# Fitting a nanobody to a HicB-like antitoxin

How can a binder cover nonpolar side chains when acidic groups and exposed backbone lie right beside them? That was the problem posed by this site on a HicB-like antitoxin domain protein from Mesorhizobium, where a helix, a strand and loops meet. Burying nonpolar surface is generally favorable, but polar groups that lose their water need new partners.

Target sequence: MKNYFALVDKDPDSAFGIRFPDIPGCFSAAGAAEDIVPNAIEALRLWAEDMLVPEPSVRKTIVALPDIRNALANGAQLVSVPLTGGK

Starting nanobody (VHH): ELQLVESGGGLVQAGGSLTVSCAASGDTLSNYMVGWSRQAPGKERELVAEIQLGDTIVYADTVKGRFTISRDNAKNTLYLQMNSLKPEDTAMYYCAALDKKRLVHGRRHWGQGTQVTVSG

The two are predicted to dock like this:
């Protein structure tokens, strides 16, 4: 089972935004914090039905990306998300 | 229900340019994150470009600087301008739209595709 990092952020008065640094275009959102991981899992699963899923990067690689470093400095979080439904 | 129809594909020589279009009906594209993907023979479908939430634009590394995605909300149409085309850009190009209300599921709507063939 492969795991992908998702970047989770929240602007004031908005839902949580969820994106995958390894998978440009794979996106989700959550209205409450407890929905972050379930919604991210579903978004990744749906992506894998139709689209190439790149190999996952390790955390060290992800946090070295300039836009990710900046997001983390401004309160975003990384979560590990399993690719379900086939492997 | 949202329907997407691609057009504008064809045969073009390497180094040339081509614009493909995606006409949407049944709903308004502004309700969706919209983009282009492509599939070459024997390969998996890959993202080319997408206009995401907050109008953030994502491009595949292989097309950055050569391709431009744009949207005309008044015409309910998505465009992909392709410049400096290479033989490896040969693929079926698909329009895709993802509902912005994605708290649980993010299922893309797909068109039937338009073929782009680059001869070199």
């Amino acid at each position: 089972m492969k795991n992908y990092f998702a970047l989770v952020d929240k602007d004031p008065d908005s839902a949580f935004g969820i994106r995958f640094p390894d998978i440009p275009g794979c996106f989700s959102a959550a209205g409450a914090a407890e929905d972050i991981v379930p919604n991210a899992i579903e978004a990744l699963r749906l992506w894998a039905e139709d689209m190439l899923v790149p190999e996952p990067s390790v955390r060290k690689t992800i946090v070295a990306l300039p836009d990710i470093r900046n997001a983390l400095a401004n309160g975003a979080q990384l979560v590990s998300v399993p690719l379900t439904g086939g492997k | 229900e949202l329907q997407l129809v691609e057009s504008g594909g064809g045969l073009v020589q390497a180094g040339g340019s081509l614009t493909v279009s995606c006409a949407a009906s049944g709903d308004t594209l502004s309700n969706y994150m919209v983009g282009w993907s492509r599939q070459a023979p024997g390969k998996e479908r890959e993202l080319v470009a997408e206009i995401q939430l907050g109008d953030t634009i994502v491009y595949a590394d292989t097309v950055k600087g050569r391709f431009t995605i744009s949207r005309d909300n008044a015409k309910n149409t998505l465009y992909l301008q392709m410049n400096s085309l290479k033989p490896e850009d040969t693929a079926m190009y698909y329009c895709a739209a993802l509902d912005k209300k994605r708290l649980v599921h993010g299922r893309r709507h797909w068109g039937q595709g338009t073929q782009v063939t680059v001869s070199g």

Residues are numbered sequentially along each chain, not by an antibody scheme. All structures and binding effects here were computed, and only experiments could confirm them. Each variant was made from and compared with the current lead, initially the starting nanobody.

## 1. V58G

Val58, in the binder's CDR2, rested against Pro24 in a target loop. When V58G was introduced, the predicted complex was about as tight as before. Glycine made no lasting contact, which suggested that the small valine contact was worth little.

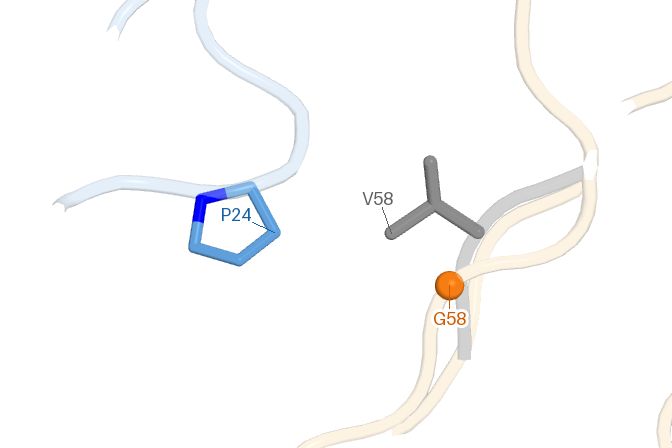
V58G near target Pro24, with the old side chain in gray, the new in orange and target residues in blue. In every panel, a dashed line is a polar contact in that particular model; the text goes by what most predictions agree on, which may be fewer bonds.

## 2. R108I

Arg108, in the binder's CDR3, hydrogen-bonded to the backbone of target Gly25 and lay against target Trp47. Introduced into the binder, R108I gave a lower predicted affinity. The variant could not be placed reliably, but isoleucine's inability to form that hydrogen bond was a plausible cause.

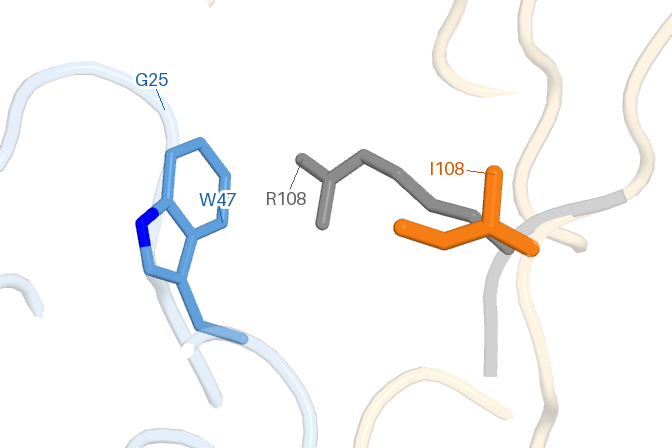
R108I with target Gly25 and Trp47.

## 3. R108N

R108N put a short amide in place of the same arginine that bridged target Gly25 and Trp47. Modeling suggested that the binder lost affinity. No dependable binding geometry emerged, though polarity alone seemed insufficient here.

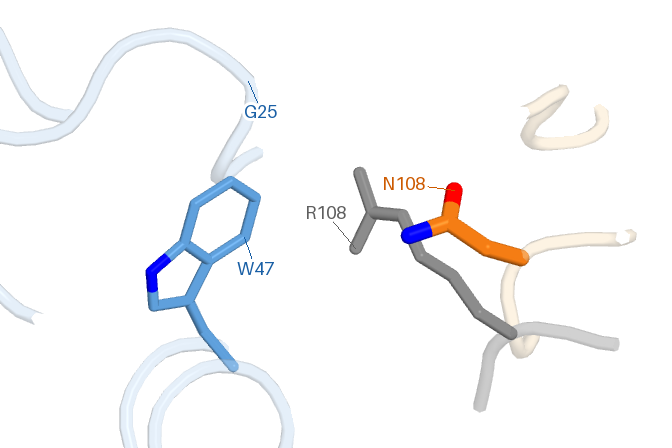
R108N with target Gly25 and Trp47.

## 4. E50Y

Glu50, in the binder's CDR2, only grazed target Gly25. The E50Y variant probably bound about as strongly as the current lead. Tyrosine brushed target Met51, and binder Arg107 settled against target Leu46. The ring apparently buried too little surface to matter, and the mutation was not kept.

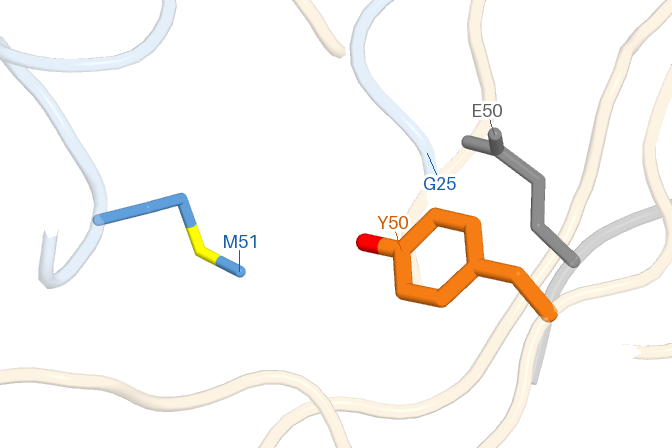
E50Y with target Gly25 and Met51.

## 5. R102M

Arg102, in the binder's CDR3, had no stable contact with the target. In the R102M variant, the binder's predicted hold was essentially unchanged. Methionine found no partner either, so its nonpolar chain presumably had nothing to cover.

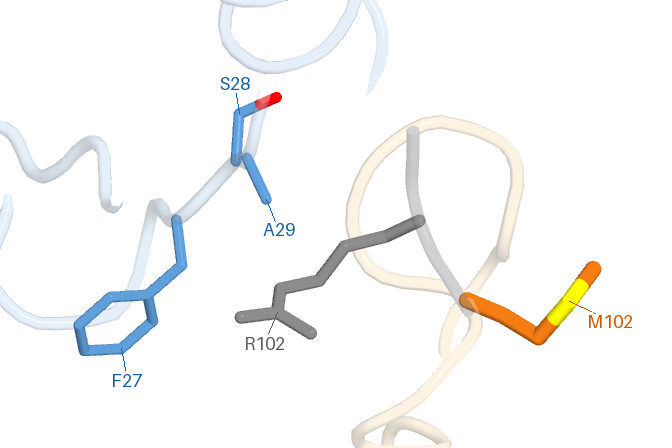
R102M with target Phe27, Ser28 and Ala29.

## 6. H105K

His105, in the binder's CDR3, leaned on Glu42 of the target helix. With H105K introduced, the modeled complex was neither clearly tighter nor weaker. Lysine formed no lasting contact, and binder Ser37 parted from target Met51. An opposite charge nearby did not guarantee a salt bridge.

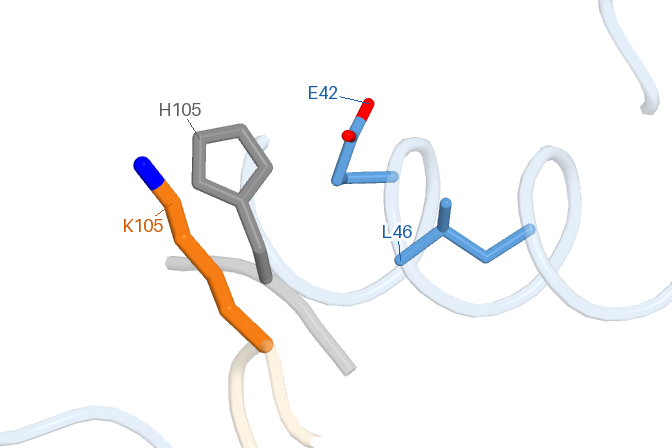
H105K with target Glu42 and Leu46.

## 7. H105F

H105F exchanged the histidine lying against target Glu42 for a nonpolar ring. It left the computed affinity about the same. Phenylalanine did not engage the target, while binder Ser37 and Arg108 lost their packing against target Met51 and Trp47, respectively. Histidine's contact therefore seemed dispensable in this design.

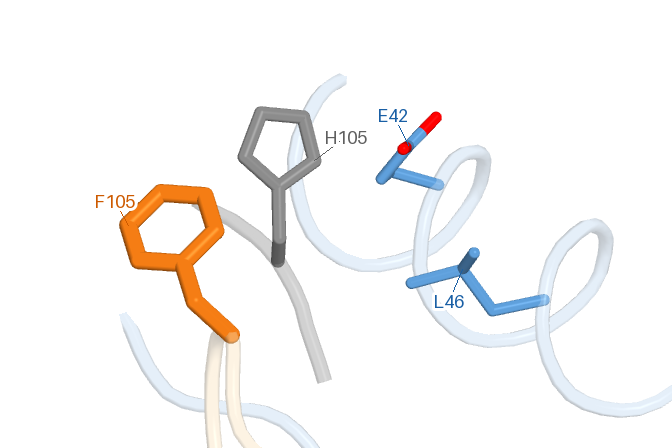
H105F with target Glu42 and Leu46.

## 8. R108T

R108T placed a small hydroxyl-bearing residue where arginine had reached target Gly25 and Trp47. Modeling indicated a loss of affinity. The variant's placement was uncertain, but threonine was probably too short to span both partners.

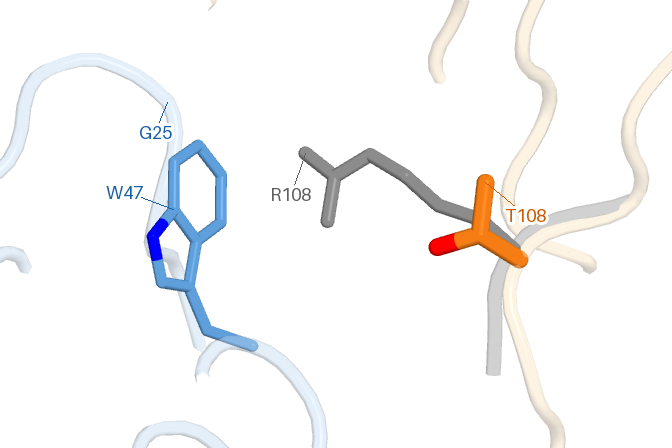
R108T with target Gly25 and Trp47, the variant superimposed on the earlier design's pose.

## 9. R107Y

Arg107, in the binder's CDR3, made glancing contact with target Leu46 and Glu49. The R107Y variant was predicted to bind about as strongly as the current lead. Tyrosine had no consistent partner. Binder Val104 gained a backbone hydrogen bond to target Ser28, while binder Ser37 and Arg108 came away from target Met51 and Trp47. These shifts may have offset one another.

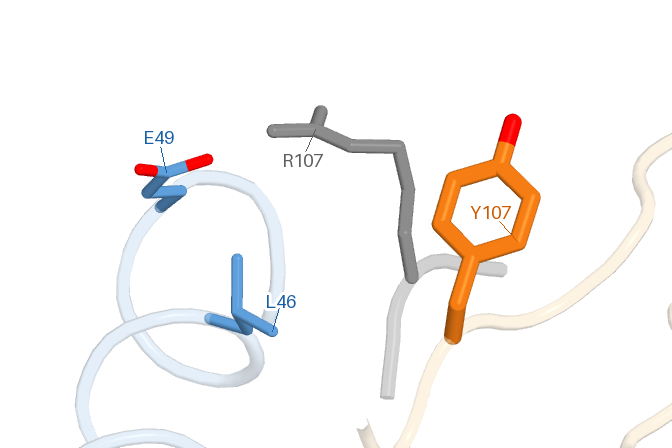
R107Y with target Leu46 and Glu49.

## 10. E50Q

E50Q neutralized the binder glutamate that skimmed target Gly25. In this variant, the computed hold on the target stayed much the same. Glutamine sat more closely against Gly25, but neither that contact nor the loss of charge appeared to count for much.

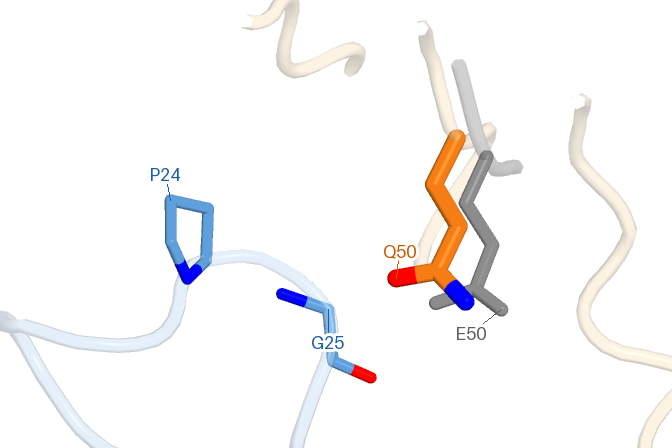
E50Q with target Pro24 and Gly25.

## 11. E50D

E50D kept the charge but shortened the side chain at the edge of target Gly25. Once it was introduced, the predicted complex was about as tight as before. Aspartate lightly touched target Gly25 and Phe27, and binder Arg107 packed against target Leu46. Having tolerated a ring, an amide and a shorter acid, this position seemed peripheral.

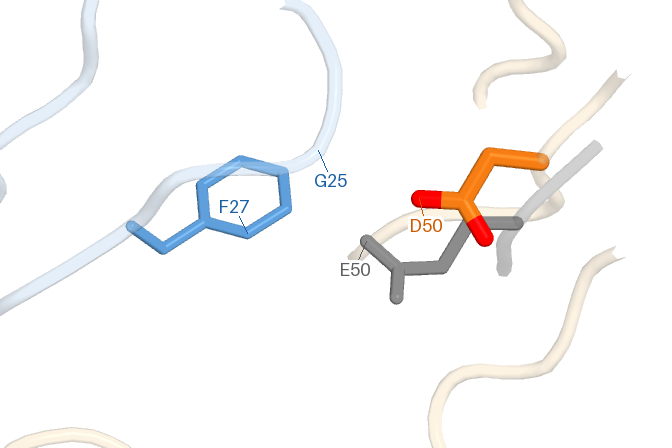
E50D with target Gly25 and Phe27.

## 12. L103I

Leu103, in the binder's CDR3, lacked a persistent target contact. Introducing L103I roughly conserved the predicted affinity. Isoleucine lay against Phe27 and Ser28 of the target strand, and binder Arg107 met target Leu46, but binder Val58 left target Pro24. New contacts evidently need not add up to a net gain.

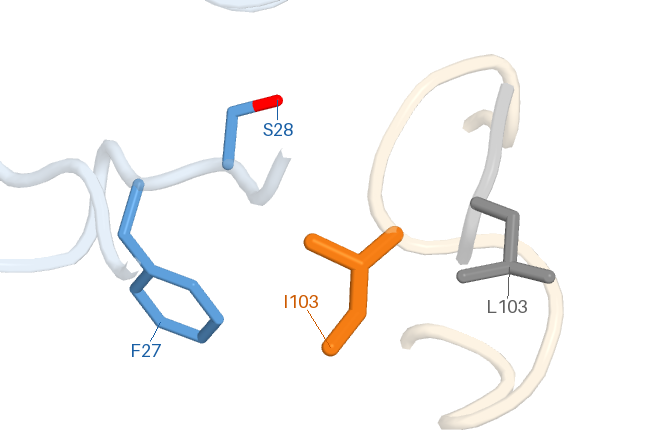
L103I with target Phe27 and Ser28, the old binder superimposed on the new pose.

## 13. R108K

R108K preserved the positive charge of the arginine that contacted target Gly25 and Trp47. Modeling suggested that the binder lost affinity, and it yielded no trustworthy pose. Since isoleucine, asparagine, threonine and lysine all fell short, the likely requirement was arginine's reach together with its flat guanidinium group, which can donate hydrogen bonds while lying against an aromatic ring.

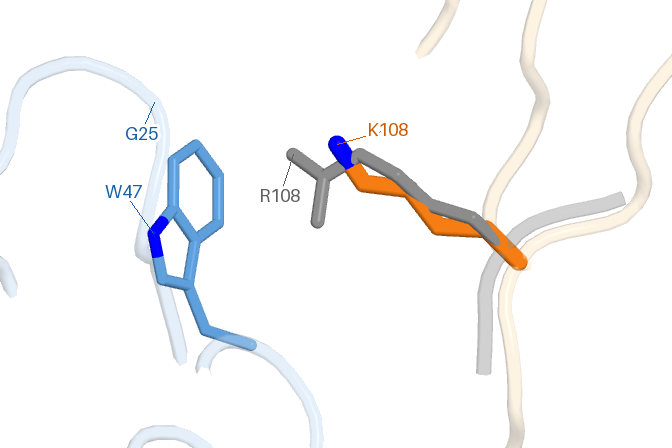
R108K with target Gly25 and Trp47.

## 14. R102Q

R102Q substituted a neutral amide for a binder arginine with no regular target partner. The variant probably bound about as strongly as the current lead. Glutamine was likewise unengaged, consistent with a side chain facing solvent.

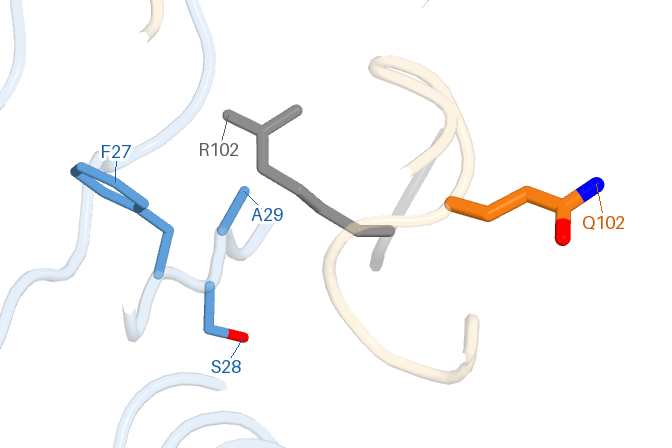
R102Q with target Phe27, Ser28 and Ala29.

## 15. R102H

R102H replaced that same unengaged arginine with a compact, largely neutral ring. The binder's modeled hold was about the same. Like methionine and glutamine, histidine made no lasting contact, and the starting nanobody remained the current lead.

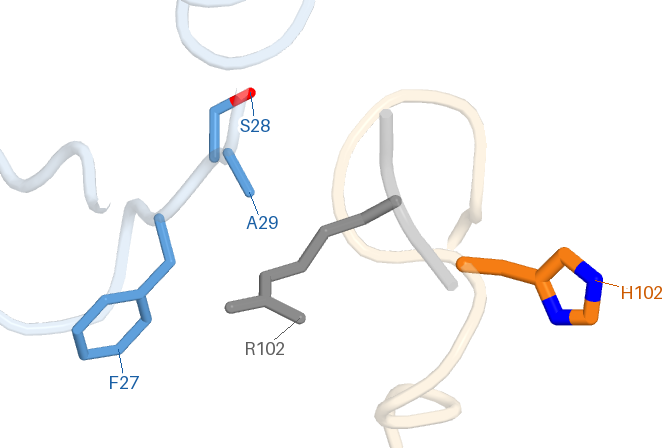
R102H with target Phe27, Ser28 and Ala29.

## 16. V104A

Val104, in the binder's CDR3, just reached Asn39 and Glu42 on the target helix. When V104A was introduced, the predicted complex was tighter, and this variant became the current lead. Alanine nestled against target Asn39, and binder Arg107 against target Leu46.

Removing valine's branches may have let the loop sit closer to the helix. The Arg107 contact was unlikely to be the whole explanation, because it had also appeared in variants with no predicted gain.

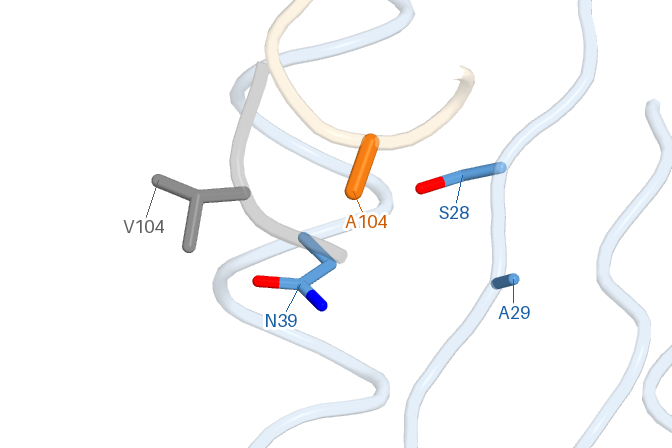
V104A with target Ser28, Ala29 and Asn39.

## 17. R102D

In the current lead, now carrying Ala104, binder Arg102 still had no stable target contact. Introduced there, the charge reversal R102D improved the predicted affinity and was carried forward. Aspartate itself stayed clear of the target. Binder His105 gained packing and a hydrogen bond with target Glu42, while binder Ser37 and Ala104 lost their contacts with target Met51 and Asn39.

The contacts did not clearly explain the gain, although an acid might have altered the shape of this arginine-rich loop. The neutral replacements had not helped, but they were tested before V104A was present.

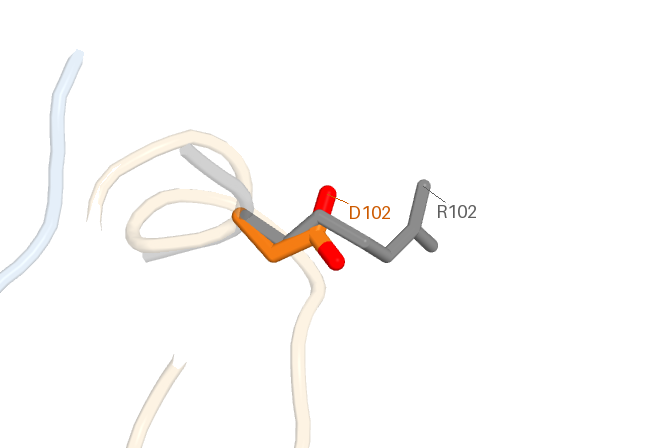
R102D, with no target residue near enough to be drawn.

## 18. V58W

In the V104A/R102D lead, binder Val58 no longer touched the target consistently. Modeling suggested that, upon V58W, the binder gained a great deal of affinity, and the mutation was kept. Tryptophan packed against target Pro24. In the binder's framework, Arg45 gained a hydrogen bond to the backbone of target Asp50, and Trp110 packed against that same residue.

A broad aromatic face suits a proline ring, and it may have steadied the whole interface. Valine was probably too small to do this, which would explain why trimming it to glycine had made little difference.

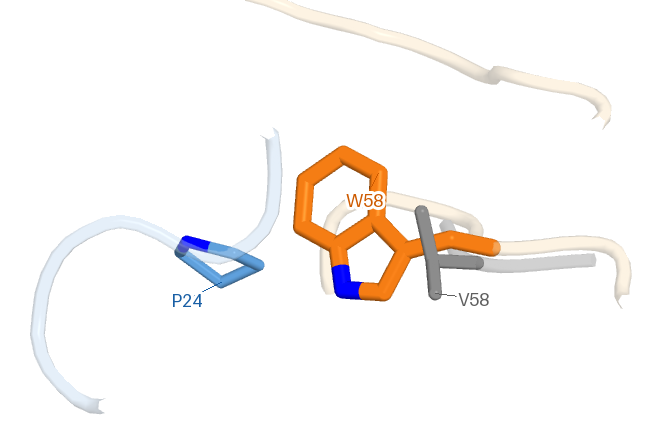
V58W with target Pro24.

## What this target wants from a binder

The best design was V58W/R102D/V104A, which was predicted to bind far better than the start and had a confidently modeled interface.

Final sequence: ELQLVESGGGLVQAGGSLTVSCAASGDTLSNYMVGWSRQAPGKERELVAEIQLGDTIWYADTVKGRFTISRDNAKNTLYLQMNSLKPEDTAMYYCAALDKKDLAHGRRHWGQGTQVTVSG

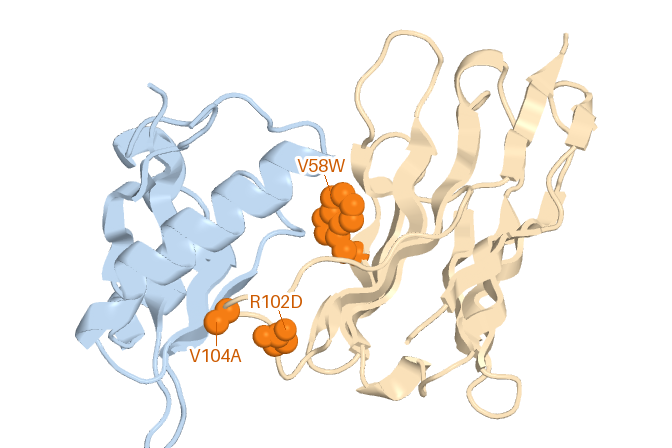
The final complex, with the target in pale blue, the binder in pale orange and side chains that differ from the start as orange spheres.

The predictions favored broad coverage of the target's nonpolar residues, much of it by the framework. Binder Ser37, Arg45, Leu47 and Trp110 surrounded target Met51, with Leu47 also reaching target Trp47. Binder Glu44 and the Arg45 backbone held target Leu52, while binder Met33 and Gln52 covered target Phe27.

Polar partners met the acidic helix: binder His105 and Trp110 hydrogen-bonded to target Glu42 and Asp50, respectively. Binder Arg107 formed a salt bridge with target Glu49, despite lying near the target's own Arg45. His105 and Arg107 had nevertheless been replaceable in the starting design.

The clearest predicted preferences in the binder were arginine at 108 for target Gly25 and Trp47, tryptophan at 58 for target Pro24, a small residue at 104 beside the helix, and aspartate at 102, probably acting indirectly. The changes tried at 50 and 103 offered little. Above all, the predictions argued against replacing Arg108, even with lysine.